Student: The surface this binder covers is mostly helical, a strip of aliphatic side chains bordered by charged ones. It belongs to our target, a bacterial transposase IS116/IS110/IS902 C-terminal domain-containing protein.

The target sequence: MTIGTRLTEVENQIAQAIDAHPDGAIVRSLPGMGTTLAAEFLAAAGGLERFPTPGALASAAGLAPVLQQSGKMNYQRRSYAGNRALKRVFYQSSFCALQHDELSRTFYDRKRKEGKRHHQALIALARRRINVLHAMLRTRTEFHRPTTGAAAA

The starting minibinder, 84 residues long: DDDDDDDDDRDRRRLRRLLRRVIILFRLNLAQARSDRGAIDRLERRARRLKRVALRIVPSPLMKRLIRDVFAFVFRQIRARRRQ

Backbone model:
């Protein structure tokens, strides 16, 4: 299929651009962060200089802890059009991690048992993953699974 | 017995997927180019070539309109980066 041939070629070019990016391997190492989502993150974030803290990144993505903890929605953050790409990346990568990563499923299930609804549990997972990714980028390290047991985390 | 409607929907879904990835590719490459005028010029030439190829491979006027709209957005991003 000619459309399919072009899709494969563009996907390969995205993979090449990720391989050449100094943050590419780090971002891709986060469970649920495939090549396309990693590319979307790097295109939207432009690097950590704009996000000196994990809270700044969470705020830019519309996933700030205050919105989750209070049950209130910051009405400006929900309508902040400039952050929709980051929100999509973390939402979609967290959903993917939920499907394919046991640690993410365990975290999500714990939040559901605590009484959080699906959306709340997924946002909590996304915020945890923002903190992890920010730390990985700050320290220039790829994702490492904890060896002490996922359920205790 | 009419799986042909599913094929047309599949082709439209594939085209939309392709175009989304084109946007991602050019936005990422523009971010990496920063203010390098040569790199931005090369990206513009790549975008023009890819647009021509994409218009050639789809038959439908609606699909061609979608391609033109996406590449108009891509060229706006390139021009905006060039002004920085």
């Amino acid at each position: 299929m000619t459309i399919g041939t072009r899709l494969t070629e563009v996907e390969n070019q995205i993979a090449q651009a990720i391989d050449a990016h100094p943050d590419g391997a780090i971002v891709r190492s986060l469970p649920g962060m495939g090549t396309t989502l990693a590319a979307e993150f790097l295109a939207a974030a432009g690097g950590l200089e704009r996000f000196p803290t994990p809270g700044a990144l969470a705020s830019a993505a519309g996933l700030a802890p205050v919105l989750q903890q209070s049950g209130k929605m910051n009405y400006q953050r929900r309508s902040y059009a400039g952050n929709r790409a980051l929100k999509r990346v973390f939402y979609q990568s967290s959903f993917c991690a939920l499907q394919h990563d046991e640690l993410s499923r365990t975290f999500y299930d714990r939040k559901r048992k605590e009484g959080k609804r699906h959306h709340q549990a997924l946002i909590a997972l996304a915020r945890r993953r923002i903190n992890v990714l920010h730390a990985m980028l700050r320290t220039r390290t790829e994702f490492h699974r904890p060896t002490t047991g996922a359920a205790a985390a | 017995d009419d799986d042909d409607d599913d094929d047309d929907d599949r082709d439209r879904r594939r085209l939309r997927r392709l175009l989304r990835r084109v946007i991602i590719l050019f936005r990422l490459n523009l971010a990496q180019a920063r203010s390098d005028r040569g790199a931005i010029d090369r990206l513009e030439r790549r975008a023009r070539r890819l647009k021509r190829v994409a218009l050639r491979i789809v038959p439908s006027p609606l699909m061609k309109r979608l391609i033109r709209d996406v590449f108009a957005f891509v060229f706006r991003q390139i021009r905006a980066r060039r002004r920085q």

How do they meet?

Tutor: The binder's first helix lies along that strip, supported by its second. Every structure and outcome here comes from computed predictions rather than measured binding.

Student: The first candidate makes R21W, R27Q and N29Q in the binder's first helix. Its Arg21 touches target Ile14 and forms a salt bridge with Glu11; the other two graze target Ala43, Ala44 and Ala17. Does it bind less or more avidly than the start, our baseline?

Tutor: Far less avidly, by prediction. Tryptophan touches target Leu7, Ile14, Thr36 and Glu40, but the salt bridge disappears, which may outweigh the added packing.

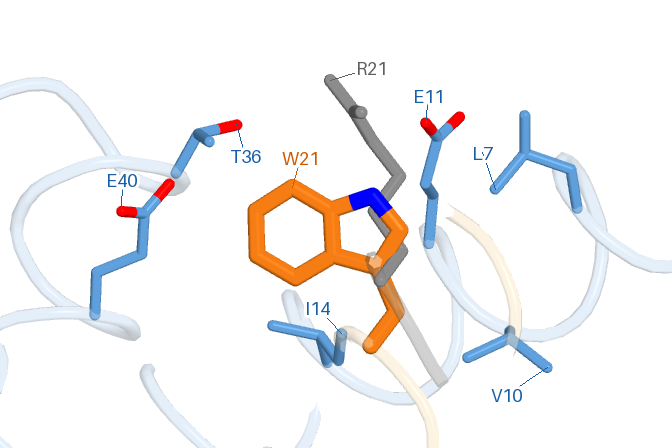
R21W, with the old side chain gray, the new one orange, and target residues including Glu11 and Ile14 blue. Here and below, any dashes link polar atoms that lie close in one sampled model; the text goes by what most predictions agree on, which may be fewer bonds.

Student: Take R17W, N29I and I57H. Binder Arg17 rests on target Leu7, Asn29 grazes target Ala17, and second-helix Ile57 meets target Ile3. Do these tend to improve or spoil binding?

Tutor: They tend to spoil predicted binding. Tryptophan keeps target Leu7 and isoleucine finds no steady partner, while histidine meets target Met1 instead of Ile3, possibly weakening a hydrophobic patch.

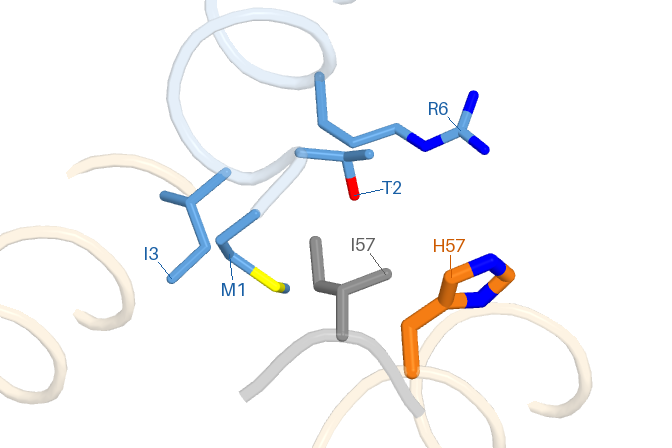
I57H beside target Met1 and Ile3.

Student: R21H, L25H and V58F replace the salt-bridging arginine, a leucine against target Gln13 and Ile14, and a loop valine on target Ile3. They would impair recognition. True?

Tutor: True, predicted recognition suffers greatly, and no reliable binding arrangement emerges. Histidine, polar yet mostly uncharged, may substitute poorly for both arginine and leucine.

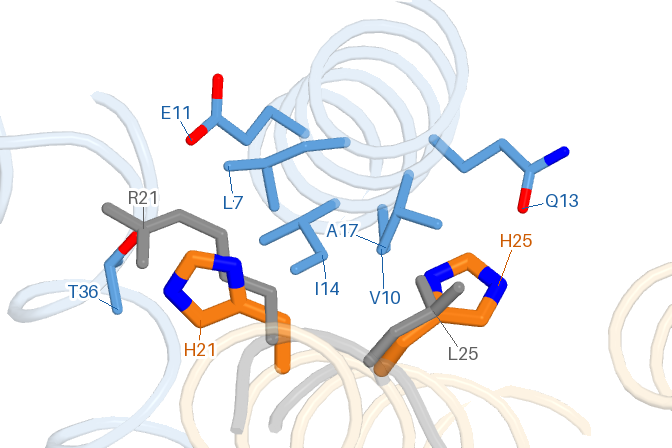
R21H and L25H near target Glu11, Gln13 and Ile14.

Student: Next come I24L, R27M and R46K. Binder Ile24 lies against target Ala39 and Glu40, Arg27 skims the surface, and second-helix Arg46 hydrogen-bonds to target Gln13. Is binding less or more avid?

Tutor: About equally avid in the model. Leucine keeps those partners and adds target Ile14, lysine preserves the hydrogen bond, and methionine stays marginal. Some packing elsewhere goes, but similar chemistry seems tolerated. The baseline stands.

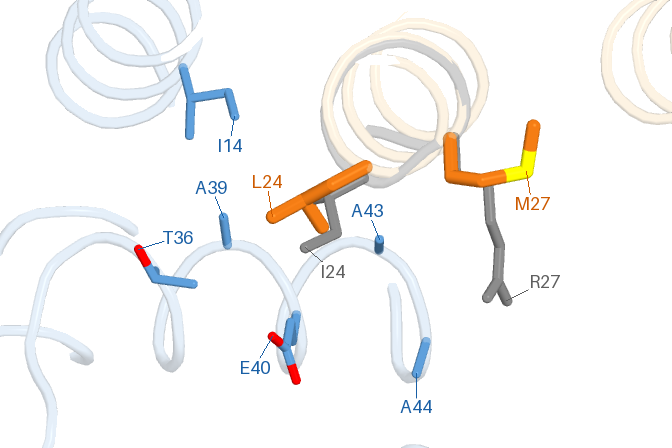
I24L and R27M near target Ala39, Glu40 and Ala43.

Student: What about R17K, R20F and R27G? Binder Arg17 touches target Leu7, and Arg27 grazes target Ala43 and Ala44. Binder Arg20 pairs with target Glu40 and sits near target Arg88. Is binding improved or spoiled?

Tutor: Predicted binding improves, and this becomes the baseline. Lysine retains target Leu7, glycine hardly engages, and phenylalanine lies against target Arg88. Replacing like-charge repulsion with an aromatic ring beside a cation may repay the lost salt bridge, though no change is isolated.

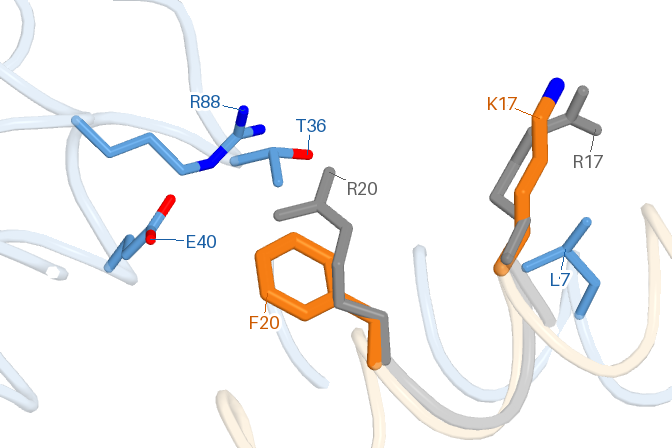
R20F and R17K with target Leu7, Glu40 and Arg88.

Student: R21K, L25V and Q32F alter the binder's partners for target Glu11, Ile14 and His21, respectively. They would impair recognition. True?

Tutor: True, severely so in the prediction, which cannot place the binder with confidence. Lysine keeps the charge, so the shorter valine or bulky phenylalanine seems the likelier cause.

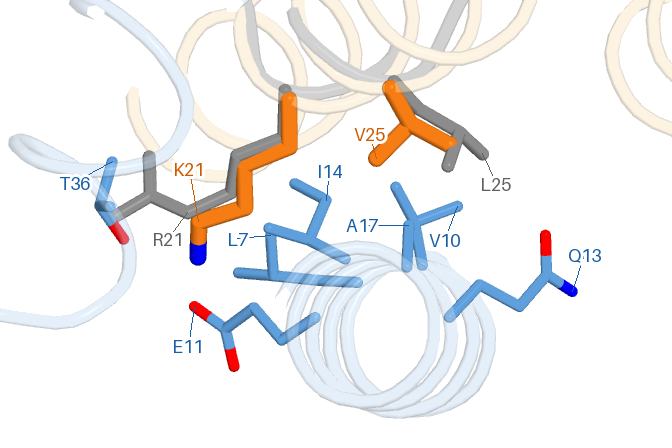
R21K and L25V laid onto the earlier design's pose, near target Glu11 and Ile14.

Student: Consider R14T, K17V and L28M. Binder Arg14 touches target Ile3, Lys17 touches target Leu7, and Leu28 nestles among target Ala17, Ile18, Ala39 and Leu42. Less or more avid?

Tutor: Less avid, as modelled. The same partners remain, so contacts don't explain it. Threonine and valine branch near the backbone and might destabilize the helix.

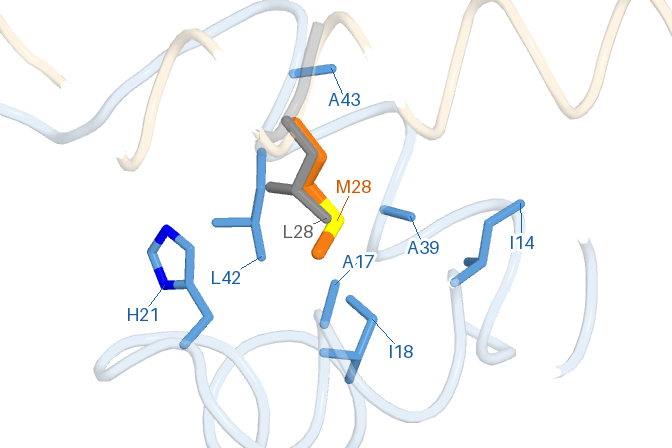
L28M among target Ala17, Ile18, Ala39 and Leu42.

Student: R14M, L15K and K17M replace two binder residues on target Ile3 and one on target Leu7. Do they tend to improve or spoil binding?

Tutor: They are predicted to spoil it badly, leaving no trustworthy complex to inspect. Putting lysine's charge where leucine meets a hydrophobic partner is one possible cause.

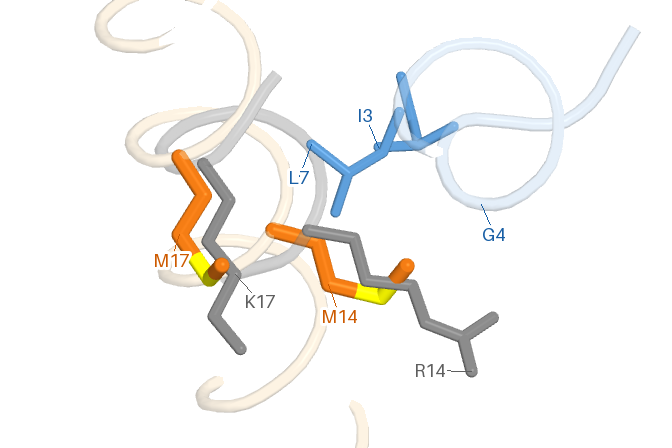
R14M and K17M beside target Ile3, Gly4 and Leu7.

Student: Now V22R, G27F and Q32V. In the baseline, binder Val22 and Gly27 brush target Val10 and Ala43, while binder Gln32 rests on target His21. Recognition would be impaired. True?

Tutor: True, computed recognition falls sharply, and the binder's placement is uncertain. Arginine may bring too much charge and bulk near target Val10, though the other changes could contribute.

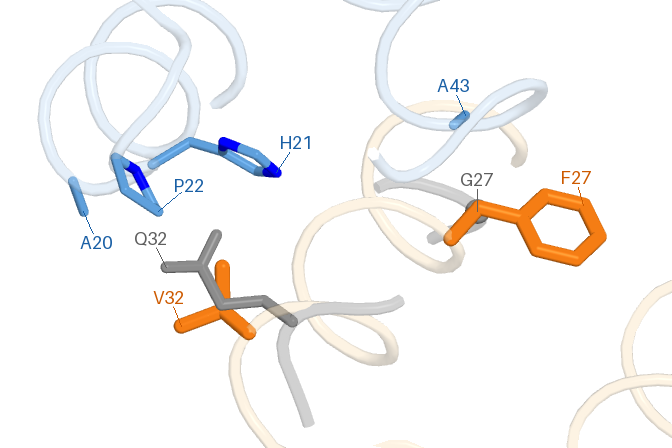
Q32V and G27F near target His21 and Ala43.

Student: D11L, K17S and F20L change first-helix residues touching target Ile3, Leu7 and Arg88, in that order. Does this candidate bind less or more avidly?

Tutor: Less avidly, the prediction says. The first two contacts persist, but binder Leu20 scarcely reaches target Arg88, suggesting that phenylalanine's flat ring suits that partner better.

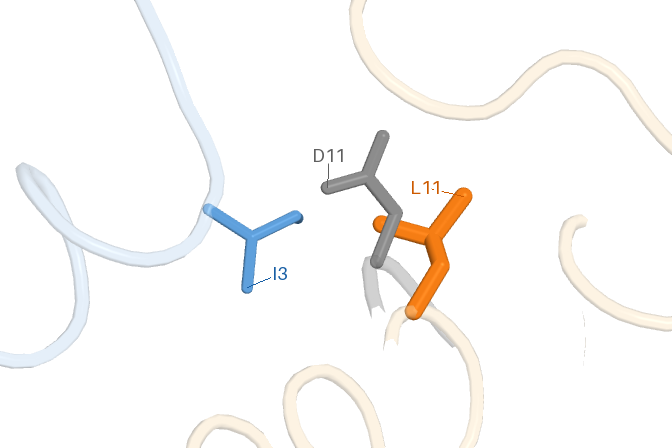
D11L beside target Ile3.

Student: R34D lies in a binder loop, and L50M and A54I in its second helix. None of the old residues steadily touches the target. Do these improve or spoil binding?

Tutor: They improve modelled binding, and all three enter the baseline. Binder Met50 and Leu25 now reach target Val10, and binder Ile57 adds target Met1. Flexible methionine may fill a gap, although the other two changes could act indirectly without steady contacts.

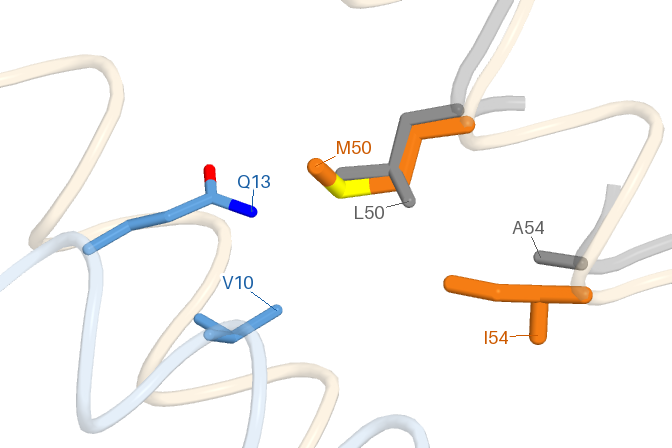
L50M and A54I with target Val10 and Gln13.

Student: Take D11E, R21K and R82Y. Binder Asp11 touches target Ile3, Arg21 meets target Glu11 and Ile14, and third-helix Arg82 has no steady partner. They would impair recognition. True?

Tutor: Not true; predicted recognition stays about steady, and the baseline is unchanged. Glutamate keeps target Ile3, and tyrosine stays uninvolved. Lysine preserves the salt bridge, touches target Leu7 and hydrogen-bonds to target Thr36. Binder Ile24 loses target Ile14, perhaps offsetting that.

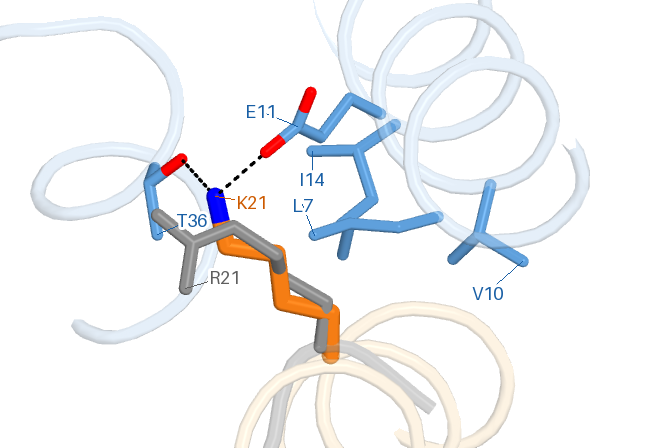
R21K among target Leu7, Glu11 and Thr36.

Student: F20Y, Q32Y and R46L replace the ring on target Arg88, the glutamine on target His21 and the arginine bonded to target Gln13. Less or more avid?

Tutor: Far less avid, by prediction. Binder Tyr20 hydrogen-bonds to target Glu40, and binder Tyr32 to the backbone of target Ala20. However, the ring leaves target Arg88, leucine loses target Gln13, and packing thins elsewhere. The new bonds apparently cannot compensate.

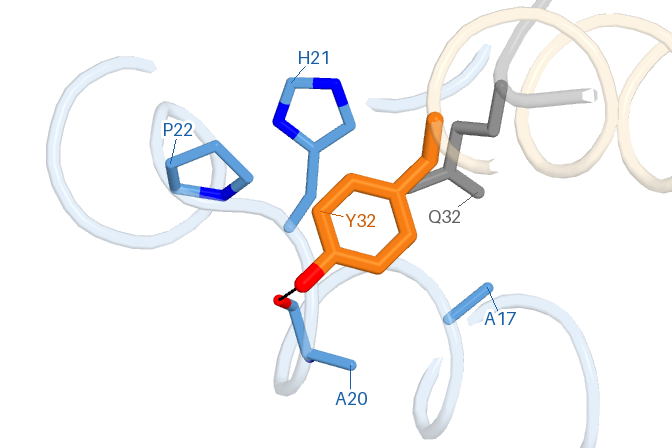
Q32Y near target Ala20, His21 and Pro22.

Student: Next are R14M, V22M and I24Y. Binder Arg14 touches target Ile3 and Gly4, Val22 touches target Val10, and Ile24 meets target Ile14, Ala39 and Glu40. Is binding improved or spoiled?

Tutor: Greatly spoiled in the model. The methionines keep target Ile3 and Val10, while tyrosine hydrogen-bonds to target Glu40 but loses Ile14 and Ala39. Binder Phe20 also leaves target Arg88, so added bulk may be shifting the helix.

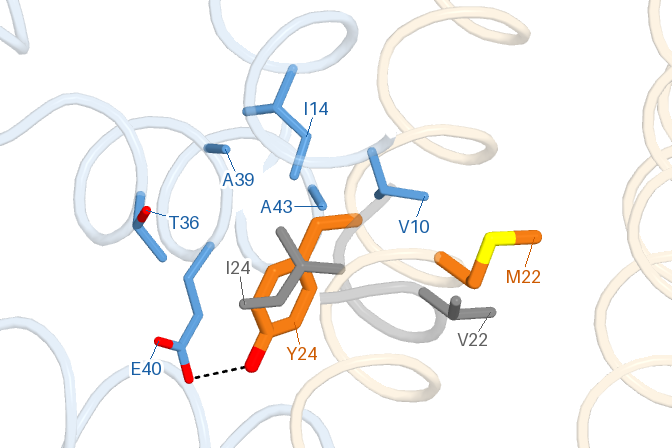
I24Y and V22M with target Val10, Ala39 and Glu40.

Student: R14L, L25F and L28E replace that same arginine, the leucine over target Val10, Gln13 and Ile14, and the leucine beside target Ile18 and Leu42. Recognition would suffer. True?

Tutor: True, it is expected to suffer heavily, with no dependable pose. Burying glutamate in a hydrophobic hollow is probably costly, and phenylalanine may crowd its neighbors.

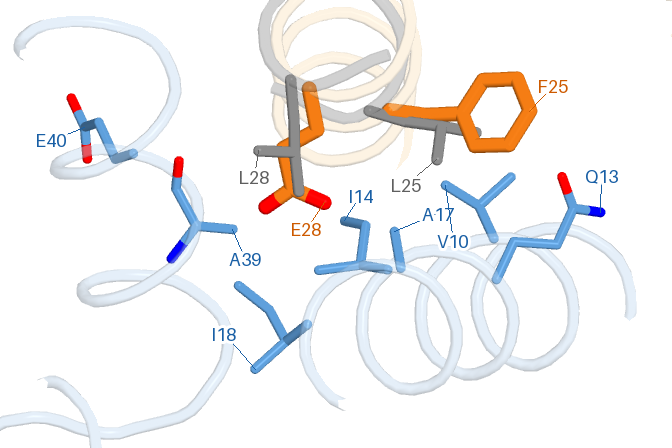
L28E and L25F laid onto the earlier design's pose, near target Ile14, Ile18 and Ala39.

Student: D11G, F20W and L25Q change the binder's partners for target Ile3, Arg88 and the patch around Ile14. Is binding less or more avid?

Tutor: Much less avid, as computed, and the arrangement is too uncertain to assign contacts. Glutamine may be too polar for that patch, while glycine could loosen the helix.

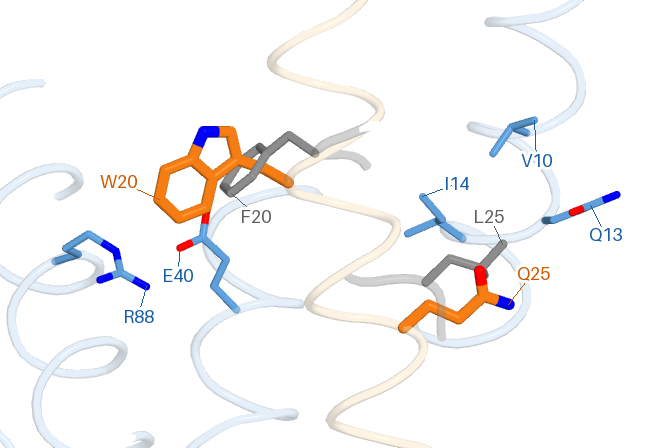
L25Q and F20W near target Val10, Ile14 and Arg88.

Student: Consider R21K, A31V and Q32L. Binder Arg21 pairs with target Glu11, Ala31 skims target Ala43, and Gln32 touches target His21. Do they tend to improve or spoil binding?

Tutor: They tend to improve predicted binding and are carried forward. Lysine again keeps the salt bridge and adds target Leu7 and Thr36. Valine settles against target Ala43, and leucine covers target Ala17, Ala20 and His21. Since R21K also appears in a neutral candidate, the hydrophobic pair plausibly supplies the gain.

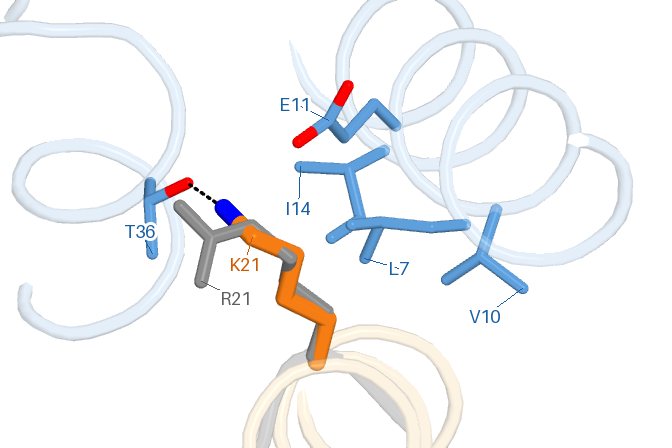
R21K with target Leu7, Glu11, Ile14 and Thr36.

Student: D2S and D8L sit early in the binder's first helix, and S35G in a loop, all without steady target contact. They would impair recognition. True?

Tutor: Not true; modelled recognition holds roughly level, probably because the replacements also stay clear of the target. The baseline remains.

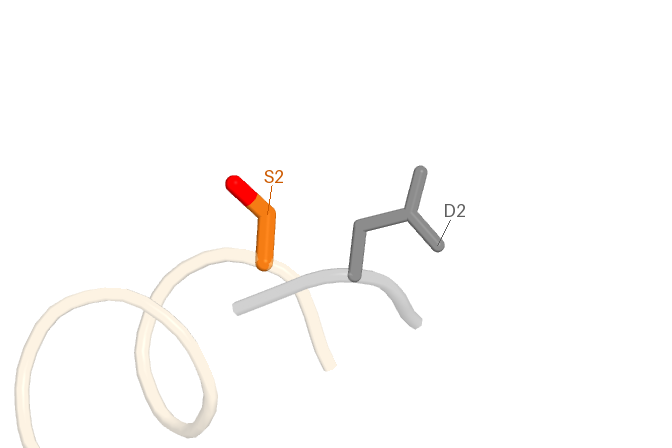
D2S, with the old binder laid onto the new pose and no target residue close enough to draw.

Student: Which design comes out best overall?

Tutor: The one carrying R17K, R20F, R21K, R27G, A31V, Q32L, R34D, L50M and A54I. Its interface is confidently predicted and ranks far above the start.

Its sequence: DDDDDDDDDRDRRRLRKLLFKVIILFGLNLVLADSDRGAIDRLERRARRMKRVILRIVPSPLMKRLIRDVFAFVFRQIRARRRQ

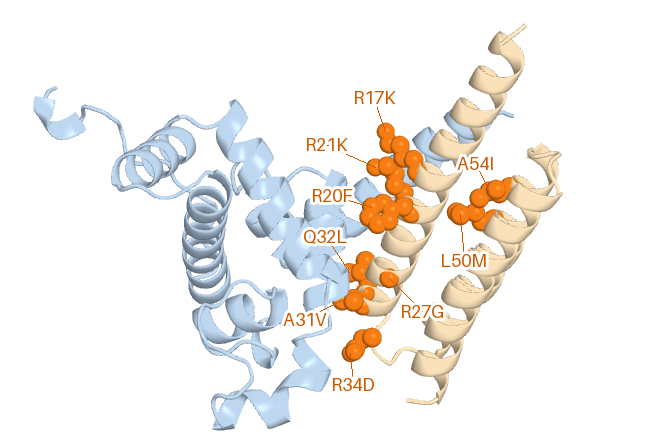
The final complex, with the target pale blue, the binder pale orange and side chains that differ from the start as orange spheres.

Student: What does this target want from a binder?

Tutor: The predictions favor an aliphatic face. Binder Leu18, Val22, Leu25 and Met50 gather around target Val10, binder Ile24 and Leu28 meet target Ala39, and binder Val31 and Leu32 extend the packing to target Ala43 and His21. At the other end, binder Ile57 and Val58 cover target Ile3.

Along the edges, they favor phenylalanine at binder position 20 against target Arg88, a positive charge at 21 for target Glu11, and a long hydrogen-bond donor at 46 for target Gln13.

They disfavor charge in the hydrophobic center and tyrosines that gain hydrogen bonds at the expense of packing. Because the changes come in groups, each preference is an inference, but binder Leu25 looks especially worth keeping: every candidate that replaces it loses a reliable predicted pose.